# Shaping a minibinder for a multi-ubiquitin domain-containing protein

The target is a multi-ubiquitin domain-containing protein from Actinomycetes, possibly just one domain of it.

Target sequence: MSNTISADQADSRAASAGKPQRSYEIAVNGELSEVQNERMTFDQVVAIAYPVPPGPDTVYTVTFRGAKGRHHEGELAAGESVIVKKKGTAFDVTPTGKS

Starting binder, 66 residues: SLLRALYDLARRNLSPRGRRVLERIRNSDGPPRETAEWIYIVFRDQFRDPRALREFRRIYRRIKAQ

Co-folded model of the target and the binder:
Amino acid sequence: MSNTISADQADSRAASAGKPQRSYEIAVNGELSEVQNERMTFDQVVAIAYPVPPGPDTVYTVTFRGAKGRHHEGELAAGESVIVKKKGTAFDVTPTGKS
Amino acid sequence: SLLRALYDLARRNLSPRGRRVLERIRNSDGPPRETAEWIYIVFRDQFRDPRALREFRRIYRRIKAQ
Repeated sequence: MSNTISADQADSRAASAGKPQRSYEIAVNGELSEVQNERMTFDQVVAIAYPVPPGPDTVYTVTFRGAKGRHHEGELAAGESVIVKKKGTAFDVTPTGKS
Repeated sequence: SLLRALYDLARRNLSPRGRRVLERIRNSDGPPRETAEWIYIVFRDQFRDPRALREFRRIYRRIKAQ
């Protein structure tokens, strides 16, 4: 006897939750990406640029341009984040400290 | 037009992968000035040829001045 209810059945009341209503079109190393959150962390941006890391000890430099807020462009350090525009924010991710 | 010139310069100077991205931007429904800005923001650090980059910046500045 199985009394397990699938996640789809448990989510029937949430079926009216729409598709993501906000998407943000960013560029990473000249390639477009859609993200669902305006806040982009260093680690998230690196993961977009290098989903298969070149090596376990790679150090990255991340720069950005066209961001929201007081600092529209600059360097994004590890542990930091930037707020992206709906469209118009770009990142460059460069391996700089090889392992 | 200046947008066309910006597009043609980028197309000549990008990798095949970059050209596919450029085409997606061109085919969006955005206003021409917004489209030009997006092309510039995405690609200004993707050019290998410094002369092409200088001309790319020059054309973009002319679009912004309109």

The target's site spans strands and loops: Glu25 to Leu32, Arg65 and Gly66, Lys87 to Ala90, and Asp92. The binder meets it with helix 2, helix 3 and the following loop, and binder Trp38 makes the broadest contact. All structures and outcomes here are computer predictions, not laboratory measurements.

Each variant is built on and compared with the current lead, initially the starting binder. Mutations always refer to the binder.

## 1. F43A

Q: Binder Phe43, in helix 3, only grazes target Gly30. What does F43A do?

A: Predicted affinity falls sharply, and no reliable complex emerges. So faint a contact cannot explain this; the ring may support the binder's own fold.

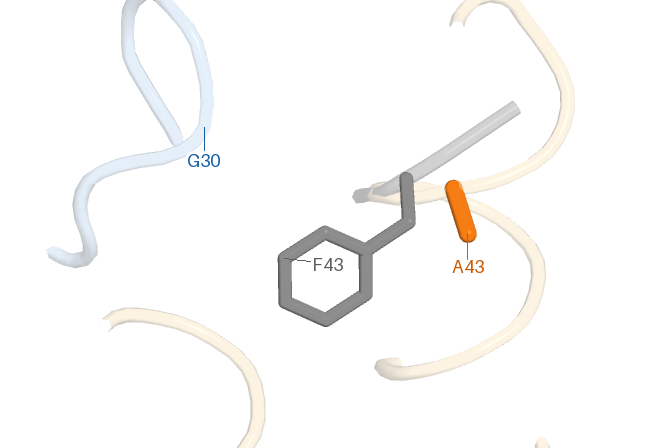
F43A beside target Gly30, with the old side chain gray, the new one orange and the target blue. The close-ups each come from a single predicted structure, whose polar contacts are dashed; only those that persist from model to model count as bonds in the text.

## 2. R24N/D45E/Q46M

Q: Binder Arg24 rests on target Leu32. In the binder's loop, Asp45 pairs with target Arg65, and Gln46 hydrogen-bonds to target Asp92. How does R24N/D45E/Q46M fare?

A: It is expected to reduce affinity greatly. The binder's placement becomes uncertain, and no single mutation can be blamed.

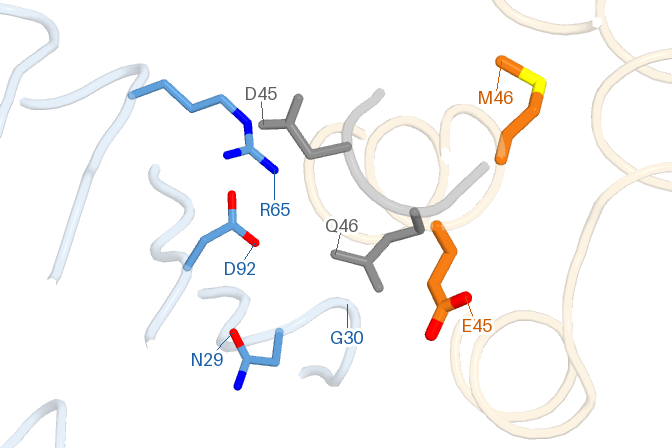
D45E/Q46M overlaid on the earlier pose, with target Asn29, Gly30, Arg65 and Asp92.

## 3. Q46E

Q: Binder Gln46 touches target Gly30 as well as Asp92. What follows from Q46E?

A: Predicted affinity drops steeply, leaving no dependable pose. Glutamate keeps glutamine's shape but cannot donate its hydrogen bond, and probably repels target Asp92.

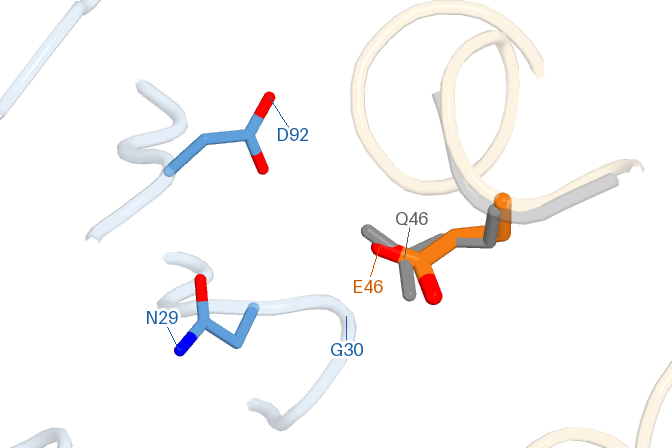
Q46E with target Asn29, Gly30 and Asp92.

## 4. R24L

Q: Binder Arg24 reaches from helix 2 onto target Leu32. What about R24L?

A: A large loss of affinity is predicted, with no clear binding mode. Leucine could suit a nonpolar neighbor, so arginine's reach or charge probably matters.

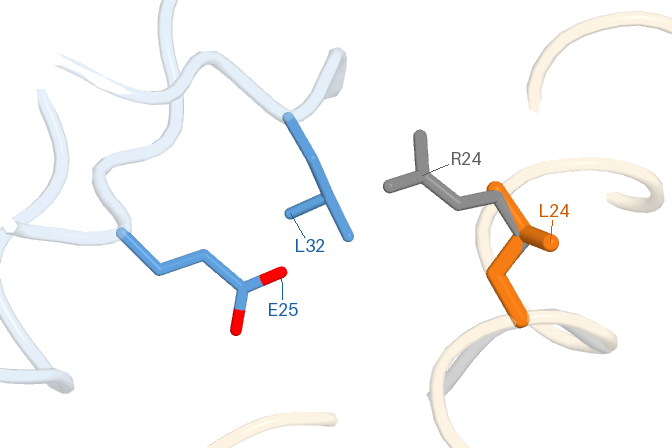
R24L overlaid on the earlier pose, with target Glu25 and Leu32.

## 5. E34D/I41L/R44K

Q: Binder Glu34 has no steady target contact, Ile41 makes a backbone hydrogen bond with target Arg65, and binder Arg44 forms a salt bridge with target Glu73. What does E34D/I41L/R44K do?

A: Predicted affinity falls heavily, and the pose is unresolved. Each mutation keeps its chemical class, suggesting that geometry matters at one or more of these positions.

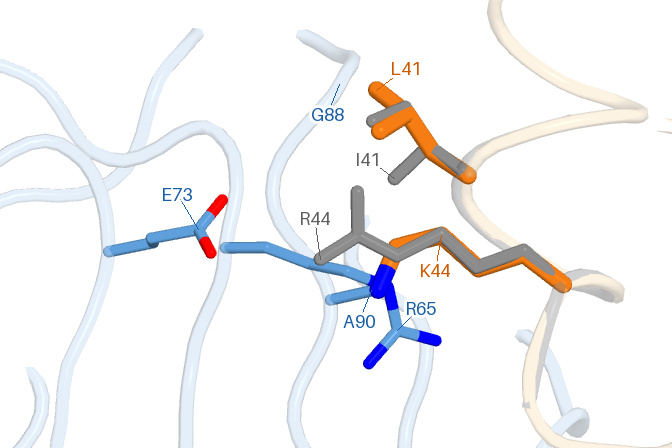
I41L/R44K overlaid on the earlier pose, with target Arg65, Glu73, Gly88 and Ala90.

## 6. F43A/R44L/D45N

Q: Binder Phe43 skims target Gly30, while binder Arg44 and Asp45 pair with target Glu73 and Arg65. How does F43A/R44L/D45N compare?

A: It is expected to reduce affinity severely, and no convincing complex forms. F43A was similarly damaging alone, so this says little about the loop mutations.

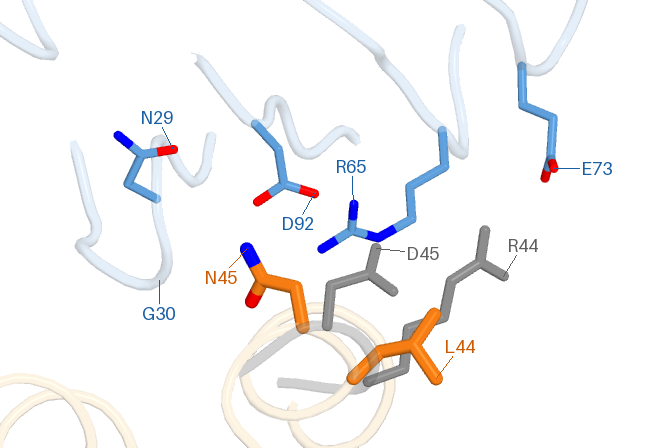
R44L/D45N overlaid on the earlier pose, near target Arg65, Glu73 and Asp92.

## 7. V21S

Q: Binder Val21, in helix 2, lies against target Glu31 and Leu32. What does V21S do?

A: Predicted affinity rises, and this becomes the current lead. Ser21 still touches target Leu32 and hydrogen-bonds to the backbone there and at Gly30, while binder Phe43 settles against target Gly30. A small hydroxyl seems to suit these exposed backbone groups.

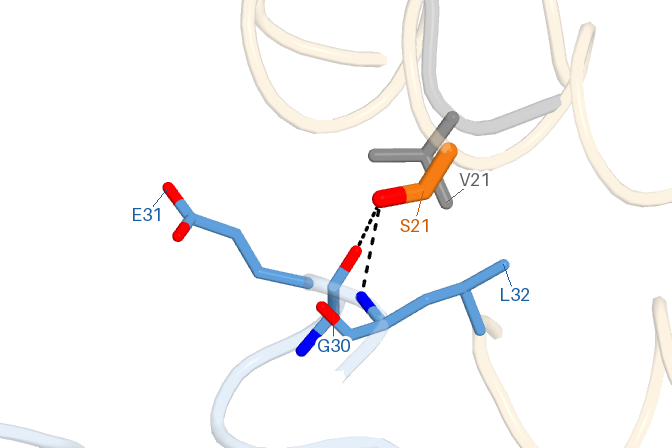
V21S with target Gly30, Glu31 and Leu32.

## 8. R17E

Q: Binder Arg17, in helix 2, forms a salt bridge with target Glu31. What happens with R17E?

A: Predicted affinity falls. Glu17 still touches target Glu31 without the bridge, and binder Ser21 loses its packing against target Leu32. Repulsion between the acids is a likely cause.

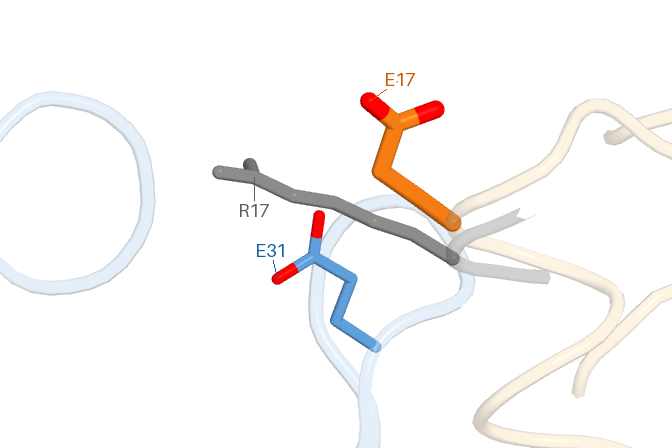
R17E with target Glu31.

## 9. A5E/S28G/D45E

Q: Binder Ala5, in helix 1, has no lasting target contact, Ser28 brushes target Lys87, and binder Asp45 pairs with target Arg65. What about A5E/S28G/D45E?

A: The set is expected to reduce affinity. Glu45 lies against target Asp92 without the salt bridge, and binder Val42 loses a backbone hydrogen bond with target Arg65. Adjacent acids may contribute, though Gly28 could also loosen helix 2.

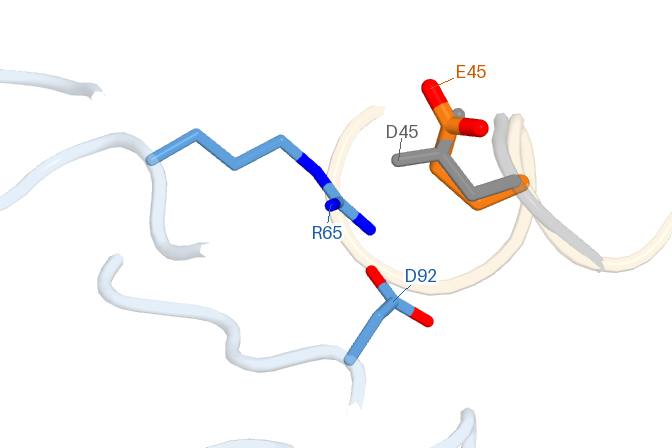
D45E with target Arg65 and Asp92.

## 10. S21L/I25L/S28E

Q: Binder Ser21 bonds to the target's backbone, while binder Ile25 touches target Leu32 and Ser28 grazes target Lys87. How does S21L/I25L/S28E fare?

A: Predicted affinity plunges, with no trustworthy pose. Losing the serine hydroxyl is one plausible cause, but it is not isolated.

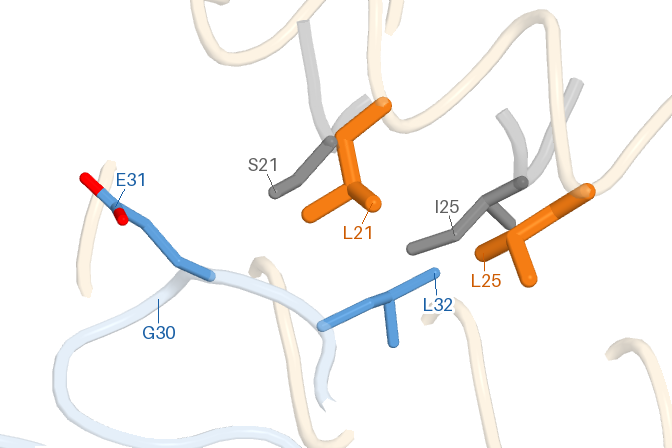
S21L/I25L with target Gly30, Glu31 and Leu32.

## 11. R44T

Q: Binder Arg44 lies along the like-charged target Arg65 and pairs with target Glu73. What does R44T do?

A: Predicted affinity falls sharply. Thr44 still touches target Arg65, but the salt bridge and binder Val42's backbone hydrogen bond disappear. Threonine branches close to the backbone and may distort the loop.

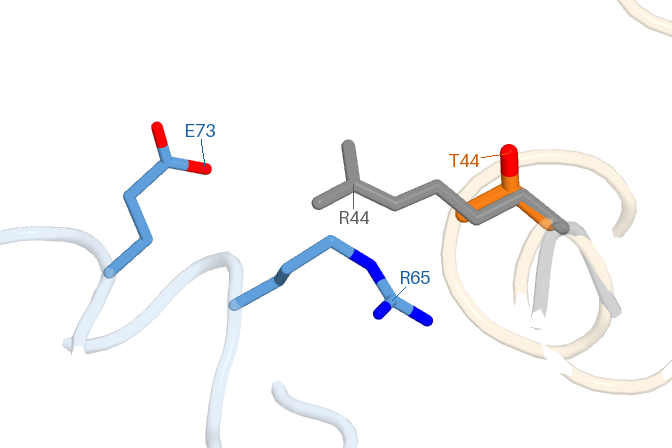
R44T with target Arg65 and Glu73.

## 12. G18Q

Q: Binder Gly18, in helix 2, scarcely reaches target Gly30. What follows from G18Q?

A: It is expected to enhance affinity greatly, giving a new current lead. Gln18 hydrogen-bonds to target Asn29's backbone and covers Gly30, while binder Ile41 gains contact with target Gly88. These gains, perhaps with a steadier helix, apparently outweigh losing some binder Trp38 packing and Ser21's bond to target Gly30.

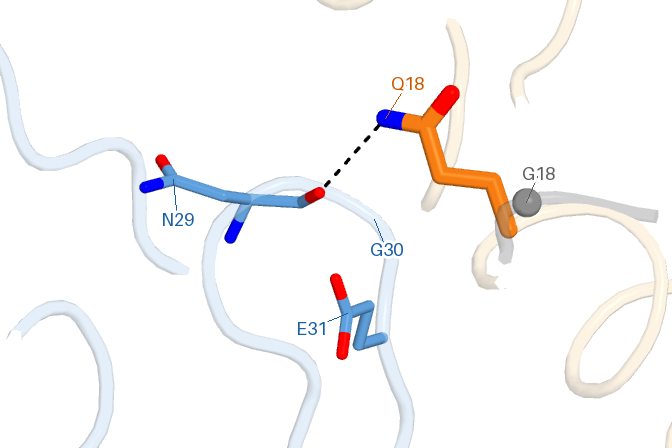
G18Q with target Asn29, Gly30 and Glu31.

## 13. I41V

Q: Binder Ile41, in helix 3, touches target Arg65 and Gly88. What about I41V?

A: Predicted affinity is essentially unchanged, so the current lead stays. Val41 loses target Gly88 but keeps the packing and backbone bond with Arg65, suggesting the lost contact is dispensable.

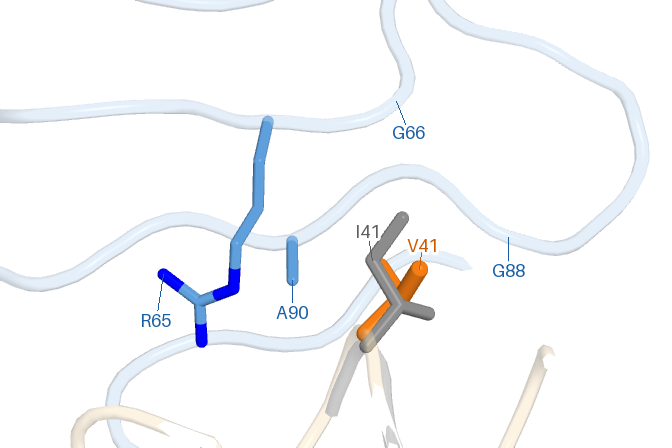
I41V with target Arg65, Gly66, Gly88 and Ala90.

## 14. S21L/I41M/F43W

Q: Binder Ser21, Ile41 and Phe43 meet target Leu32, Arg65 and Gly30, respectively. How does S21L/I41M/F43W compare?

A: A steep fall in affinity is predicted, and the binder has no settled placement. Larger or longer side chains may crowd the interface, though their effects cannot be separated.

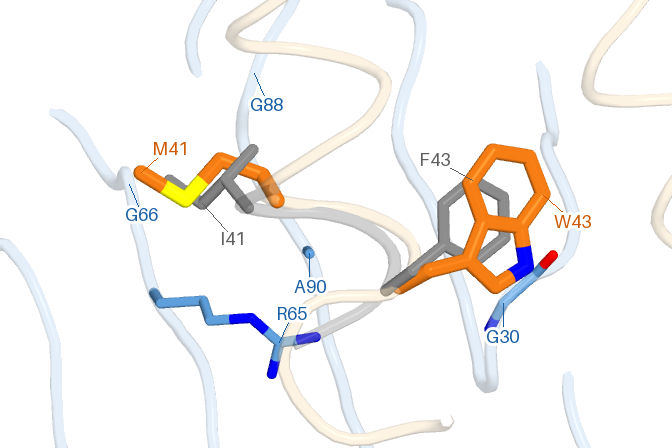
I41M/F43W near target Gly30, Arg65 and Gly88.

## 15. R44M

Q: Binder Arg44 still flanks target Arg65 and pairs with Glu73. What does R44M do?

A: Predicted affinity holds about level, and the mutation is not kept. Met44 retains the packing against target Arg65 without a salt bridge. The bridge thus seems optional, or its loss is offset by relief of the repulsion between arginines.

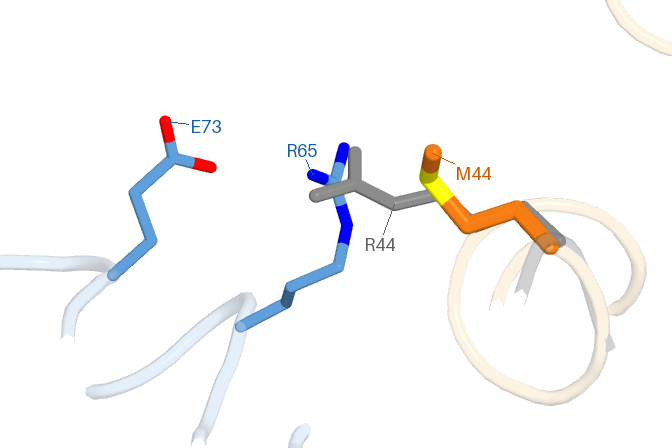
R44M with target Arg65 and Glu73.

## 16. V42A/R44S/D45G

Q: Binder Val42, in helix 3, sits on target Ala27 and Gly30, while binder Arg44 and Asp45 pair with target Glu73 and Arg65. What happens with V42A/R44S/D45G?

A: Predicted affinity rises, and all three mutations enter the current lead. Ser44 hydrogen-bonds to target Arg65, while Ala42 and Gly45 make only glancing contact. Binder Trp38 gains a hydrogen bond to target Glu25 and packing against Ile26 and Ala27. Together, the smaller residues may let helix 3 seat better, despite the lost salt bridges.

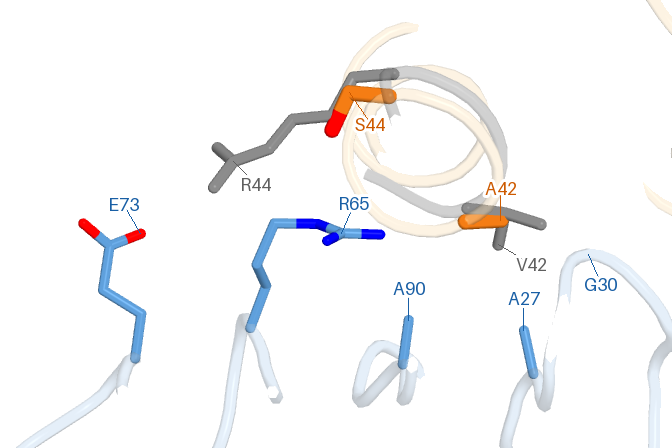
V42A/R44S with target Ala27, Gly30, Arg65, Glu73 and Ala90.

## 17. Q18E/S21E/I41L

Q: Binder Gln18 and Ser21 bond to the backbone of target Asn29 and Leu32, and binder Ile41 meets target Arg65. What about Q18E/S21E/I41L?

A: It is expected to reduce affinity greatly. Leu41 keeps its contacts, but neither glutamate makes the backbone bond, and binder Trp38 and Gln46 lose hydrogen bonds to target Glu25 and Asn29. Replacing donors with acids near target Glu31 probably contributes.

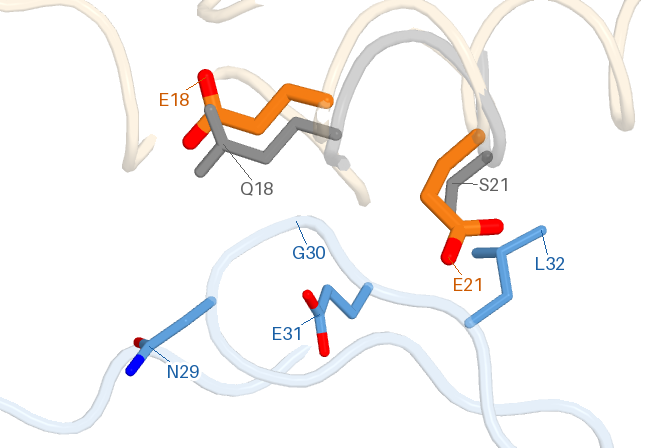
Q18E/S21E with target Asn29, Gly30, Glu31 and Leu32.

## 18. S21V/G45T/K64A

Q: Binder Ser21 bonds to target Leu32, binder Gly45 skims target Arg65 and Asp92, and binder Lys64, in helix 4, has no steady partner on the target. How does S21V/G45T/K64A fare?

A: Predicted affinity falls steeply, without a reliable pose. Undoing V21S likely contributes, and threonine may fit the loop poorly.

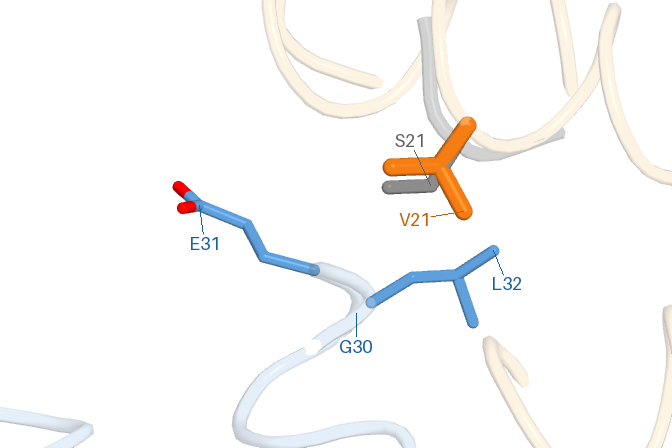
S21V with target Gly30, Glu31 and Leu32.

## 19. R17N

Q: Binder Arg17 still pairs with target Glu31. What does R17N do?

A: Little change in affinity is expected, and the current lead stands. Asn17 touches target Glu31 without a salt bridge. Taken with R17E, this suggests that avoiding a negative charge matters more than supplying a positive one.

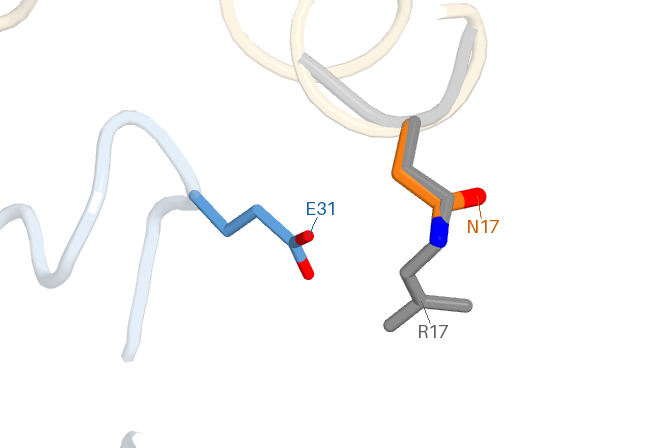
R17N with target Glu31.

## What the target wants

The best design is variant 16, carrying G18Q/V21S/V42A/R44S/D45G. Its interface is modelled with confidence, and its predicted affinity is far above the starting binder's.

Final sequence: SLLRALYDLARRNLSPRQRRSLERIRNSDGPPRETAEWIYIAFSGQFRDPRALREFRRIYRRIKAQ

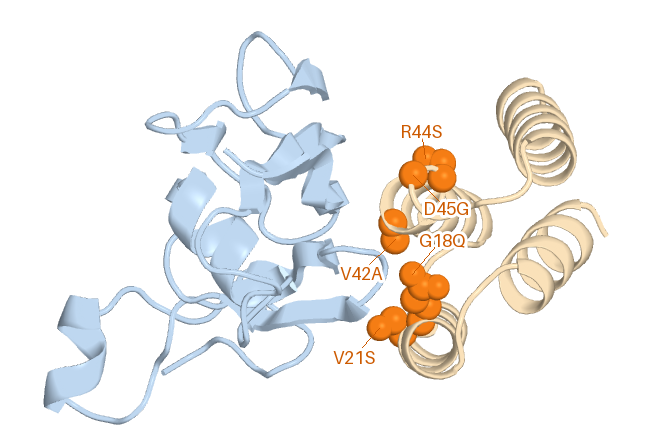
The final complex, with the target pale blue, the binder pale orange and side chains that differ from the start as orange spheres.

On binder helix 2, the predictions favor side chains that hydrogen-bond to the target's backbone between Asn29 and Leu32: glutamine at 18 and a small serine at 21. They also favor binder Arg24, which ends up paired with target Glu25 and, like binder Ile25, touches target Leu32.

On helix 3, binder Trp38 makes the widest contact, though no variant tests it. Phe43 appears worth keeping, and position 41 accepts isoleucine or valine. Small residues at 42, 44 and 45 are favored as a set, alongside binder Gln46, whose neutral amide suits target Asn29 and Asp92.

The predictions discourage acids at binder positions 17 and 46, leucine at 24, alanine at 43 and threonine at 44. Bulky or acidic residues at 21 also look unfavorable, though they appear only alongside other mutations.